Side-chain replacements in a minibinder against a DUF3299 protein

The target is a DUF3299 domain-containing protein from Flammeovirga.

Target sequence: MKFLYIASLFFLILSTSSWAQISPEEVWKTLSHVEMKTYMDETLGFEVSEPIFGGEVEMIDGSMITISGYILPVDSEDGTSILSYMAFANCFFCGNAGPETVMELDTPKRQNLVNKKVIVKGRLELNRDDFFSLIYRLKNTEIVEVLN

Starting binder: MKRRRVERVKAEVLPDGRVEVTVDDRVFILQATEDGWIFQLSDLLKAGYTPEEALEVARILLELLEEETGRPVAARLSRDGNGAVIEFELLEPR

Co-folded model of the target and the binder:
């Protein structure tokens, strides 16, 4: 009798621990903790703006995350998808959105998913020094659910 | 696919303040900002140029904009939601 009670209590504790996870939409709030700093790069001959990631973003670098957003209808050079916090229809001037609002997915662009809201899972990778790639990448991307 | 090289860059300031840039046989438009212009360098990558070629175009554009305006121009490389972007800021005359 005591053994079954203890096992049941342990199972309940494990279940309640899982309920504290950040929702896929709320991950973007964590990712917003980035500061862009500008310095003169003497080798390039330009001023450059580089990301300085906040501590909570650094803590999840290399971690598996689950995140939701919209698949953009943009042409990536490698044919990969871009995930956005904002729907494309709400931002015809995508140049006004900050770099913290988008993420490169390590998956081929699928035309049937363009403009749809999805939930994806993968390993977060921070990009500090490649100016031709976004500051966030998701490696080993898996589509978990198509919401729209 | 044949790799492209940057052979010719031309810039023309339009009557409305935008800049039309011709890179070899391709035409791009720099959007006007409050203090200058902005160019999505990722558009050059989509046209088949390498990152190094795109930076070369940016360097040439900086010189051409200074010549066209007769004023110093500052350039800043950054990122936005669409990838690499360069802002050109028209500075006060010296």
């Amino acid at each position: 009798m005591k053994f079954l009670y203890i096992a049941s209590l342990f199972f309940l504790i494990l279940s309640t621990s899982s309920w504290a996870q950040i929702s896929p939409e709320e991950v973007w709030k964590t990712l917003s903790h980035v500061e862009m700093k500008t310095y003169m790069d003497e080798t390039l001959g330009f001023e450059v703006s580089e990301p300085i990631f906040g501590g909570e973003v650094e803590m999840i670098d290399g971690s598996m995350i689950t995140i939701s957003g919209y698949i953009l209808p943009v042409d990536s050079e490698d044919g990969t998808s871009i995930l956005s916090y904002m729907a494309f229809a709400n931002c015809f001037f995508c140049g006004n959105a900050g770099p913290e609002t988008v993420m490169e997915l390590d998956t081929p662009k699928r035309q049937n998913l363009v403009n749809k809201k999805v939930i994806v899972k993968g390993r977060l990778e921070l990009n500090r020094d490649d100016f031709f790639s976004l500051i966030y990448r998701l490696k080993n991307t898996e589509i978990v659910e198509v919401l729209n | 696919m044949k790799r492209r090289r940057v052979e010719r860059v031309k810039a023309e300031v339009l009557p409305d303040g935008r800049v039309e840039v011709t890179v070899d046989d391709r035409v791009f438009i720099l959007q006007a900002t409050e203090d200058g212009w902005i160019f999505q360098l990722s558009d050059l990558l989509k046209a088949g140029y390498t990152p190094e070629e795109a930076l070369e175009v940016a360097r040439i554009l900086l010189e051409l904009l200074e010549e066209e305006t007769g004023r110093p121009v500052a350039a800043r490389l950054s990122r936005d939601g669409n990838g690499a972007v360069i802002e050109f800021e028209l500075l006060e005359p010296r």

All structures and binding outcomes here are computer predictions, and none is a measurement.

1. The mutant R59→Y/D80→H is predicted to bind more weakly than the starting design, which remains the reference. On the binder's second helix, Y59 keeps the arginine's contact with target F46 and adds G45. In a binder loop, H80 brushes target F92 and F93, whereas aspartate lay near A97 and P99. Binder R79 trades a backbone hydrogen bond to target N127 for one to S133. These shifts do not clearly explain the decline.

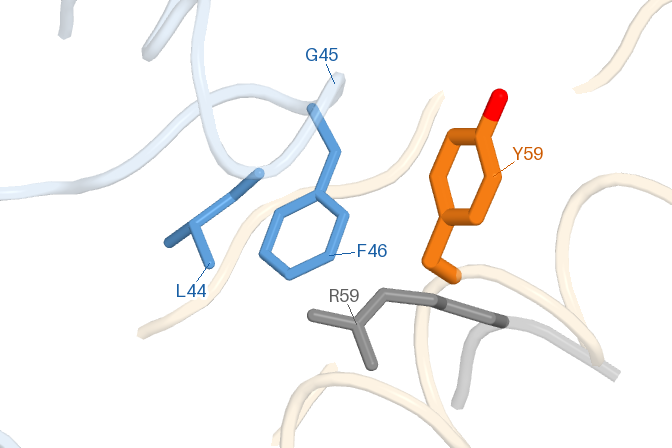
R59→Y beside target L44, G45 and F46, with the old side chain gray, the new one orange and target residues blue. In every panel, a dashed line is a polar contact in that particular model; a bond that most other predictions lack is treated as absent in the text.

2. With L45→Y/A54→M/L77→F/D80→A, computed binding goes down sharply, and no reliable complex emerges. In the reference, the binder's helical residues L45 and A54 both meet target F132, while its strand residue L77 lies against target V48 and F131. Enlarging all three may overcrowd this hydrophobic cluster.

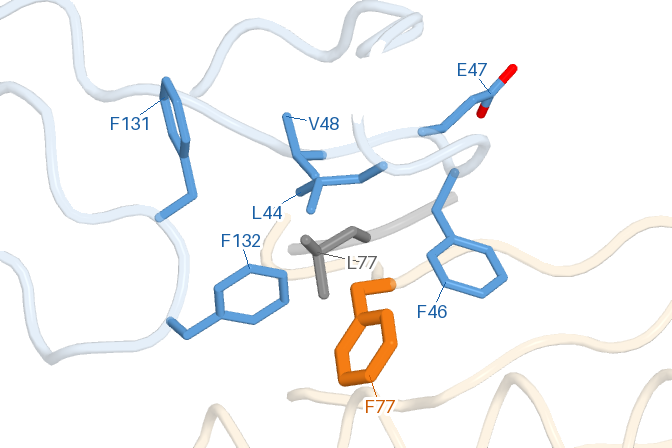
L77→F among target F46, V48, F131 and F132.

3. G81→A is predicted to bind more tightly and becomes the reference. The binder's loop glycine only grazes the target, whereas alanine rests against target A97 and V102. The added methyl group probably fills a small nonpolar recess and may also steady the loop.

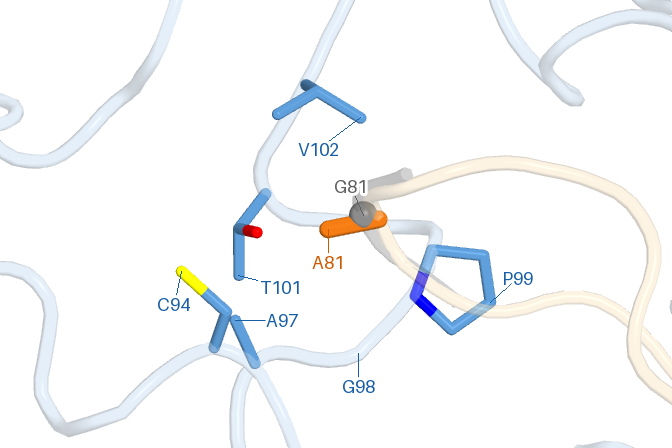
G81→A near target A97, P99 and V102.

4. The calculation strongly disfavors L55→I/R79→Y/A84→N/I86→L and cannot place it with confidence. Binder L55 and A84 normally touch target F132, and I86 touches target F46. Tyrosine cannot reproduce the hydrogen bonds from R79 to the backbone of target N127, R128 and D130, and asparagine brings a polar group to an aromatic contact. Either could contribute.

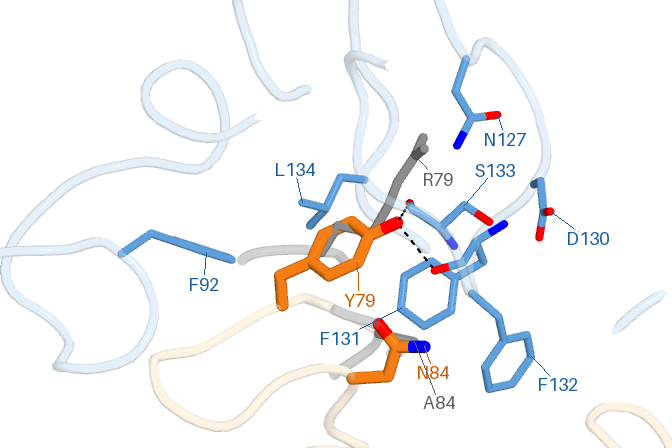
R79→Y and A84→N by target N127, D130, F131 and F132.

5. A58→K/R76→K/D80→F/I86→Y scores far below the reference, with no dependable binding geometry. Binder A58 and I86 flank target F46, so a charge and a bulky phenol may be hard to accommodate there. The mutant also alters R76, which lies along target T38 and E47, and puts a ring at the lightly engaged position 80. The effects cannot be separated.

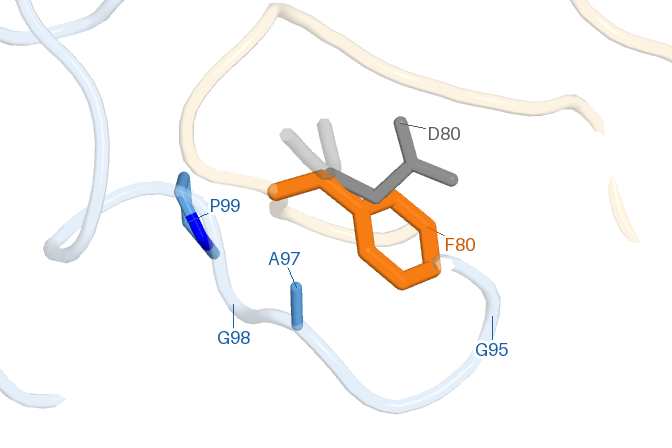
D80→F, laid onto the earlier design's pose, near target G95, A97 and P99.

6. L45→W/L77→V/R79→V/A81→Q is predicted to bind much worse. Binder W45 retains the leucine's partners, and V77 keeps its backbone pairing with target E47 and S49, although its side chain moves from target V48 and F131 to F46 and F132. V79 forfeits the arginine's hydrogen bonds, and Q81 only skims the site where alanine nestled. Strand pairing alone appears insufficient.

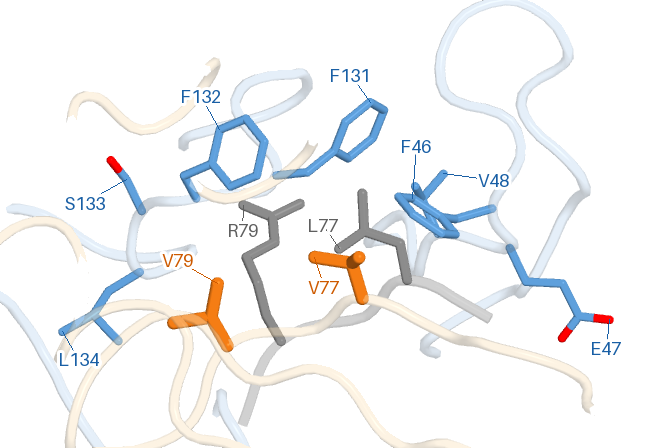
R79→V and L77→V with target F46, V48 and F131 to L134.

7. Computed binding goes down with A84→L. From the binder's last strand, leucine reaches target F131 as well as F132, but binder L41 and A54 lose touch with F132. The larger side chain seems to intrude between this ring and the helices around it, gaining contact at its neighbors' expense.

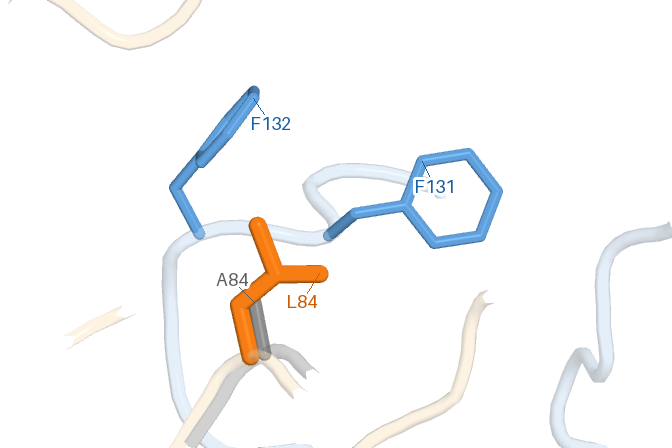
A84→L against target F131 and F132.

8. P51→Q/A58→T/R79→F/A84→F is heavily disfavored by the calculation and yields no convincing complex. Binder P51 and A84 both border target F132, and A58 meets target F46. Phenylalanine at 84 may aggravate the crowding suggested by leucine, while at 79 it offers no side-chain hydrogen bonds. Neither is tested alone.

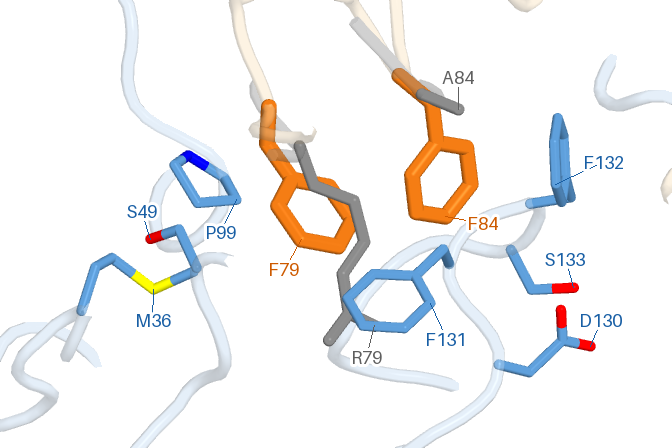
R79→F and A84→F, laid onto the earlier design's pose, near target D130, F131 and F132.

9. A58→I/R79→Q is predicted to bind better and is carried forward. Binder I58 presents more hydrocarbon to target F46, while R59 and I86 lose contact with that ring and L55 gains target L44. Q79 gives up the arginine's hydrogen bonds, instead bonding to the backbone of target F131 and S133 and leaning on P99. A shorter polar side chain thus seems able to engage this loop, though the gain belongs to the pair of replacements.

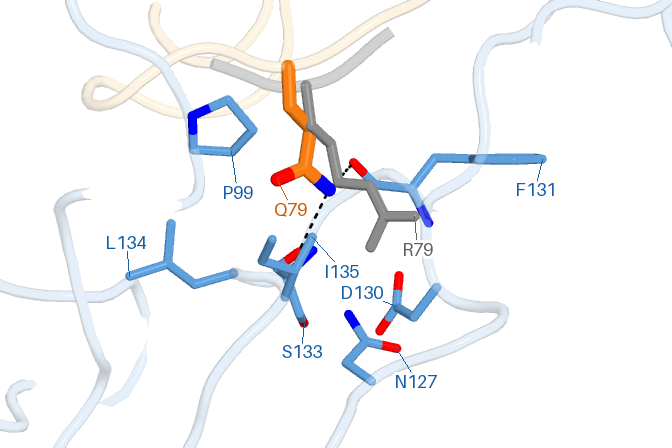
R79→Q among target P99, N127, D130, F131 and S133.

10. R71→Q/D80→N scores level with the reference and is not kept. Binder loop position 71 has no lasting target contact with either residue. N80 forms a hydrogen bond to the backbone of target G95, where aspartate merely brushed the loop, but this brings no evident benefit.

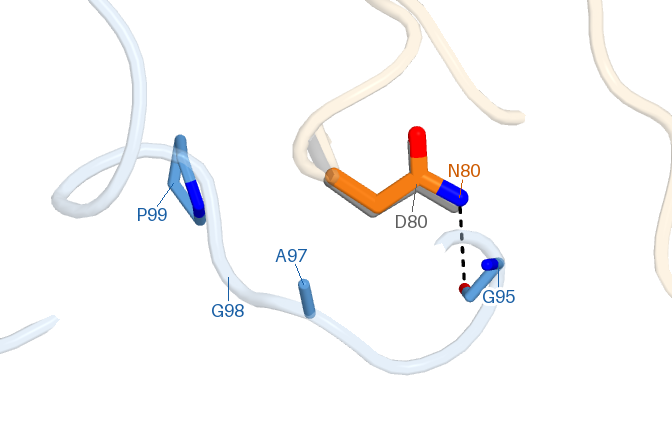
D80→N beside target G95, A97, G98 and P99.

11. Computed binding is essentially unchanged by R4→K/R59→Q, so the reference stands. Binder position 4 makes no sustained contact before or after. Q59 preserves the arginine's hydrogen bond to the backbone of target L44 and adds contact with target F46.

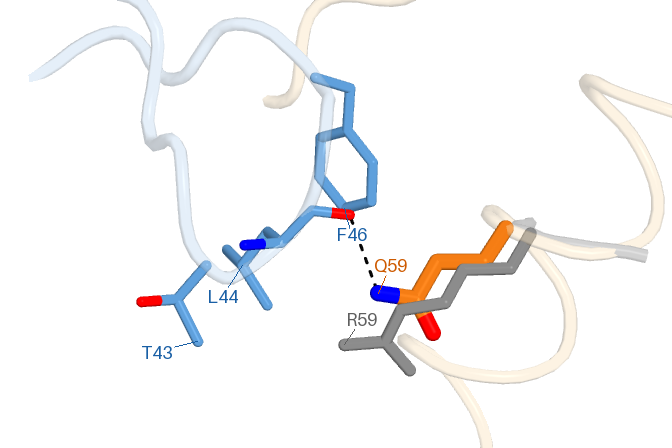
R59→Q near target T43, L44 and F46.

12. R59→Q alone is neither favored nor disfavored, and is also set aside. The same bond to target L44 and contact with target F46 appear. The amide seems an adequate substitute, suggesting that positive charge is dispensable here.

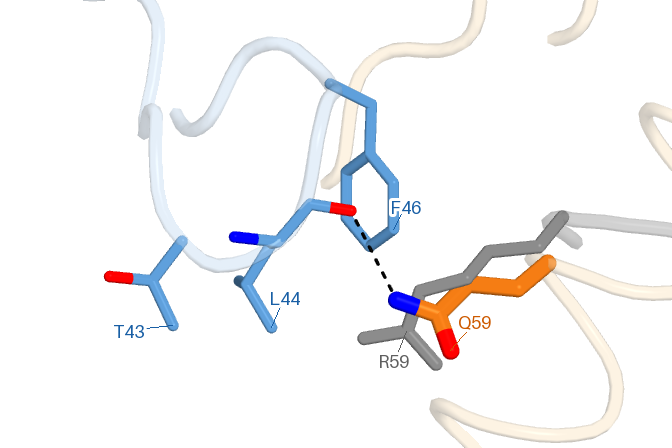
R59→Q with target T43, L44 and F46.

13. K46→R/S78→Y/D80→N/A84→P scores above the reference and replaces it. On the binder's first helix, R46 hydrogen bonds to the backbone of target D75, whereas lysine had no stable partner. Y78 and N80 remain only lightly engaged, and compact P84 keeps the alanine's contact with target F132. Binder L77 gains target F132, I86 regains target F46, and R76 exchanges its salt bridge with target E47 for a hydrogen bond to S49. A closer overall fit is plausible, but no single replacement can be credited.

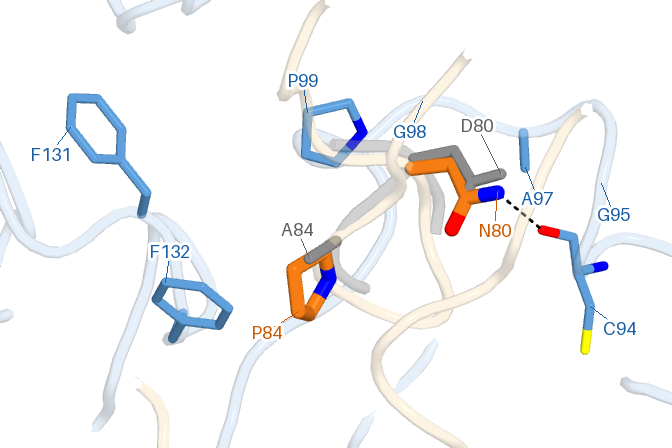
D80→N and A84→P with target C94, G95, A97, F131 and F132.

14. L77→E is predicted to bind far more weakly. The glutamate still pairs with target E47 and hydrogen bonds to S49, but loses target F132. Binder R76 also lets go of target T38 and S49, and Q79 of target S133. The likely cost is burying a carboxylate among target F46, V48 and F131, a setting suited to leucine.

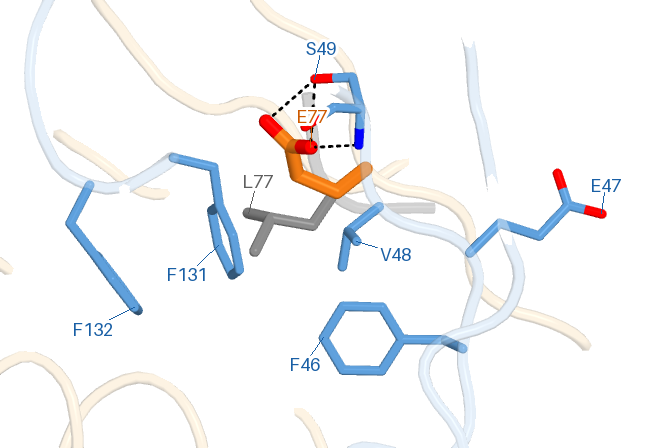
L77→E among target F46, V48, S49, F131 and F132.

15. R59→Q/R71→Q is predicted to bind about as well as the reference, which is retained. Binder Q59 hydrogen bonds to the backbone of target L44, which arginine now only grazes, and position 71 still lacks a regular partner. This peripheral bond appears to matter little.

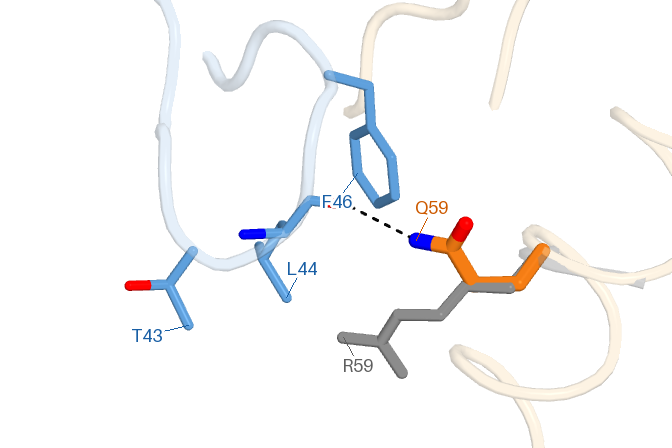
R59→Q alongside target T43, L44 and F46.

16. For R46→Y/L77→E/Q79→F/I86→V, computed binding falls steeply and the placement is uncertain. The mutant removes the binder side chains that bond to the backbone of target D75, F131 and S133, and shortens one that touches target F46. L77→E, already damaging alone, could account for much of the loss.

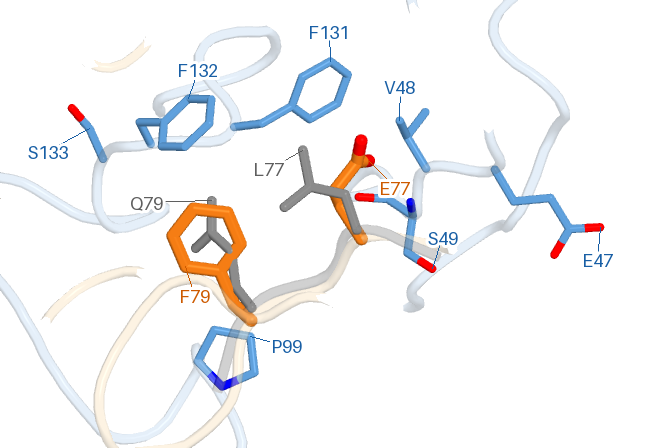
Q79→F and L77→E, laid onto the earlier design's pose, near target V48, P99, F131 and S133.

The best design is mutant 13, which carries K46→R/A58→I/S78→Y/R79→Q/D80→N/G81→A/A84→P relative to the start. It is predicted to bind far better than the starting design, with a confidently modelled interface.

Final binder: MKRRRVERVKAEVLPDGRVEVTVDDRVFILQATEDGWIFQLSDLLRAGYTPEEALEVIRILLELLEEETGRPVAARLYQNANGPVIEFELLEPR

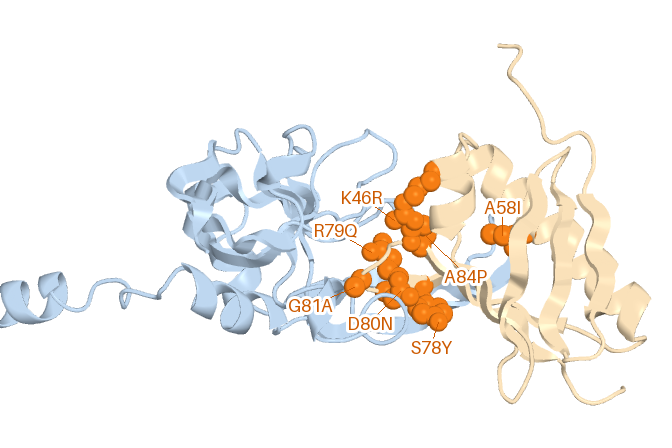
The final complex, with the target pale blue, the binder pale orange and side chains that differ from the start as orange spheres.

The predictions favor a binder that pairs its strand residues 75 and 77 with the backbone of target E47 and S49 and surrounds the nearby aromatic rings with nonpolar side chains. Binder L77 is central, touching target F46, V48, F131 and F132. Binder I58, A75 and I86 cover target F46, while L45, P51, A54, L55 and a compact residue at 84, alanine or proline, enclose target F132.

Around this core, the calculation favors alanine at binder position 81 against target A97 and V102. The improved combinations also place glutamine at 79 and arginine at 46, both bonding to the target's backbone. Binder positions 4, 59 and 71 tolerate the polar exchanges tried. The clearest things to avoid are a negative charge at 77 and added bulk such as leucine at 84. Aromatic or purely nonpolar residues at 79 are also suspect, although they appear only alongside other replacements.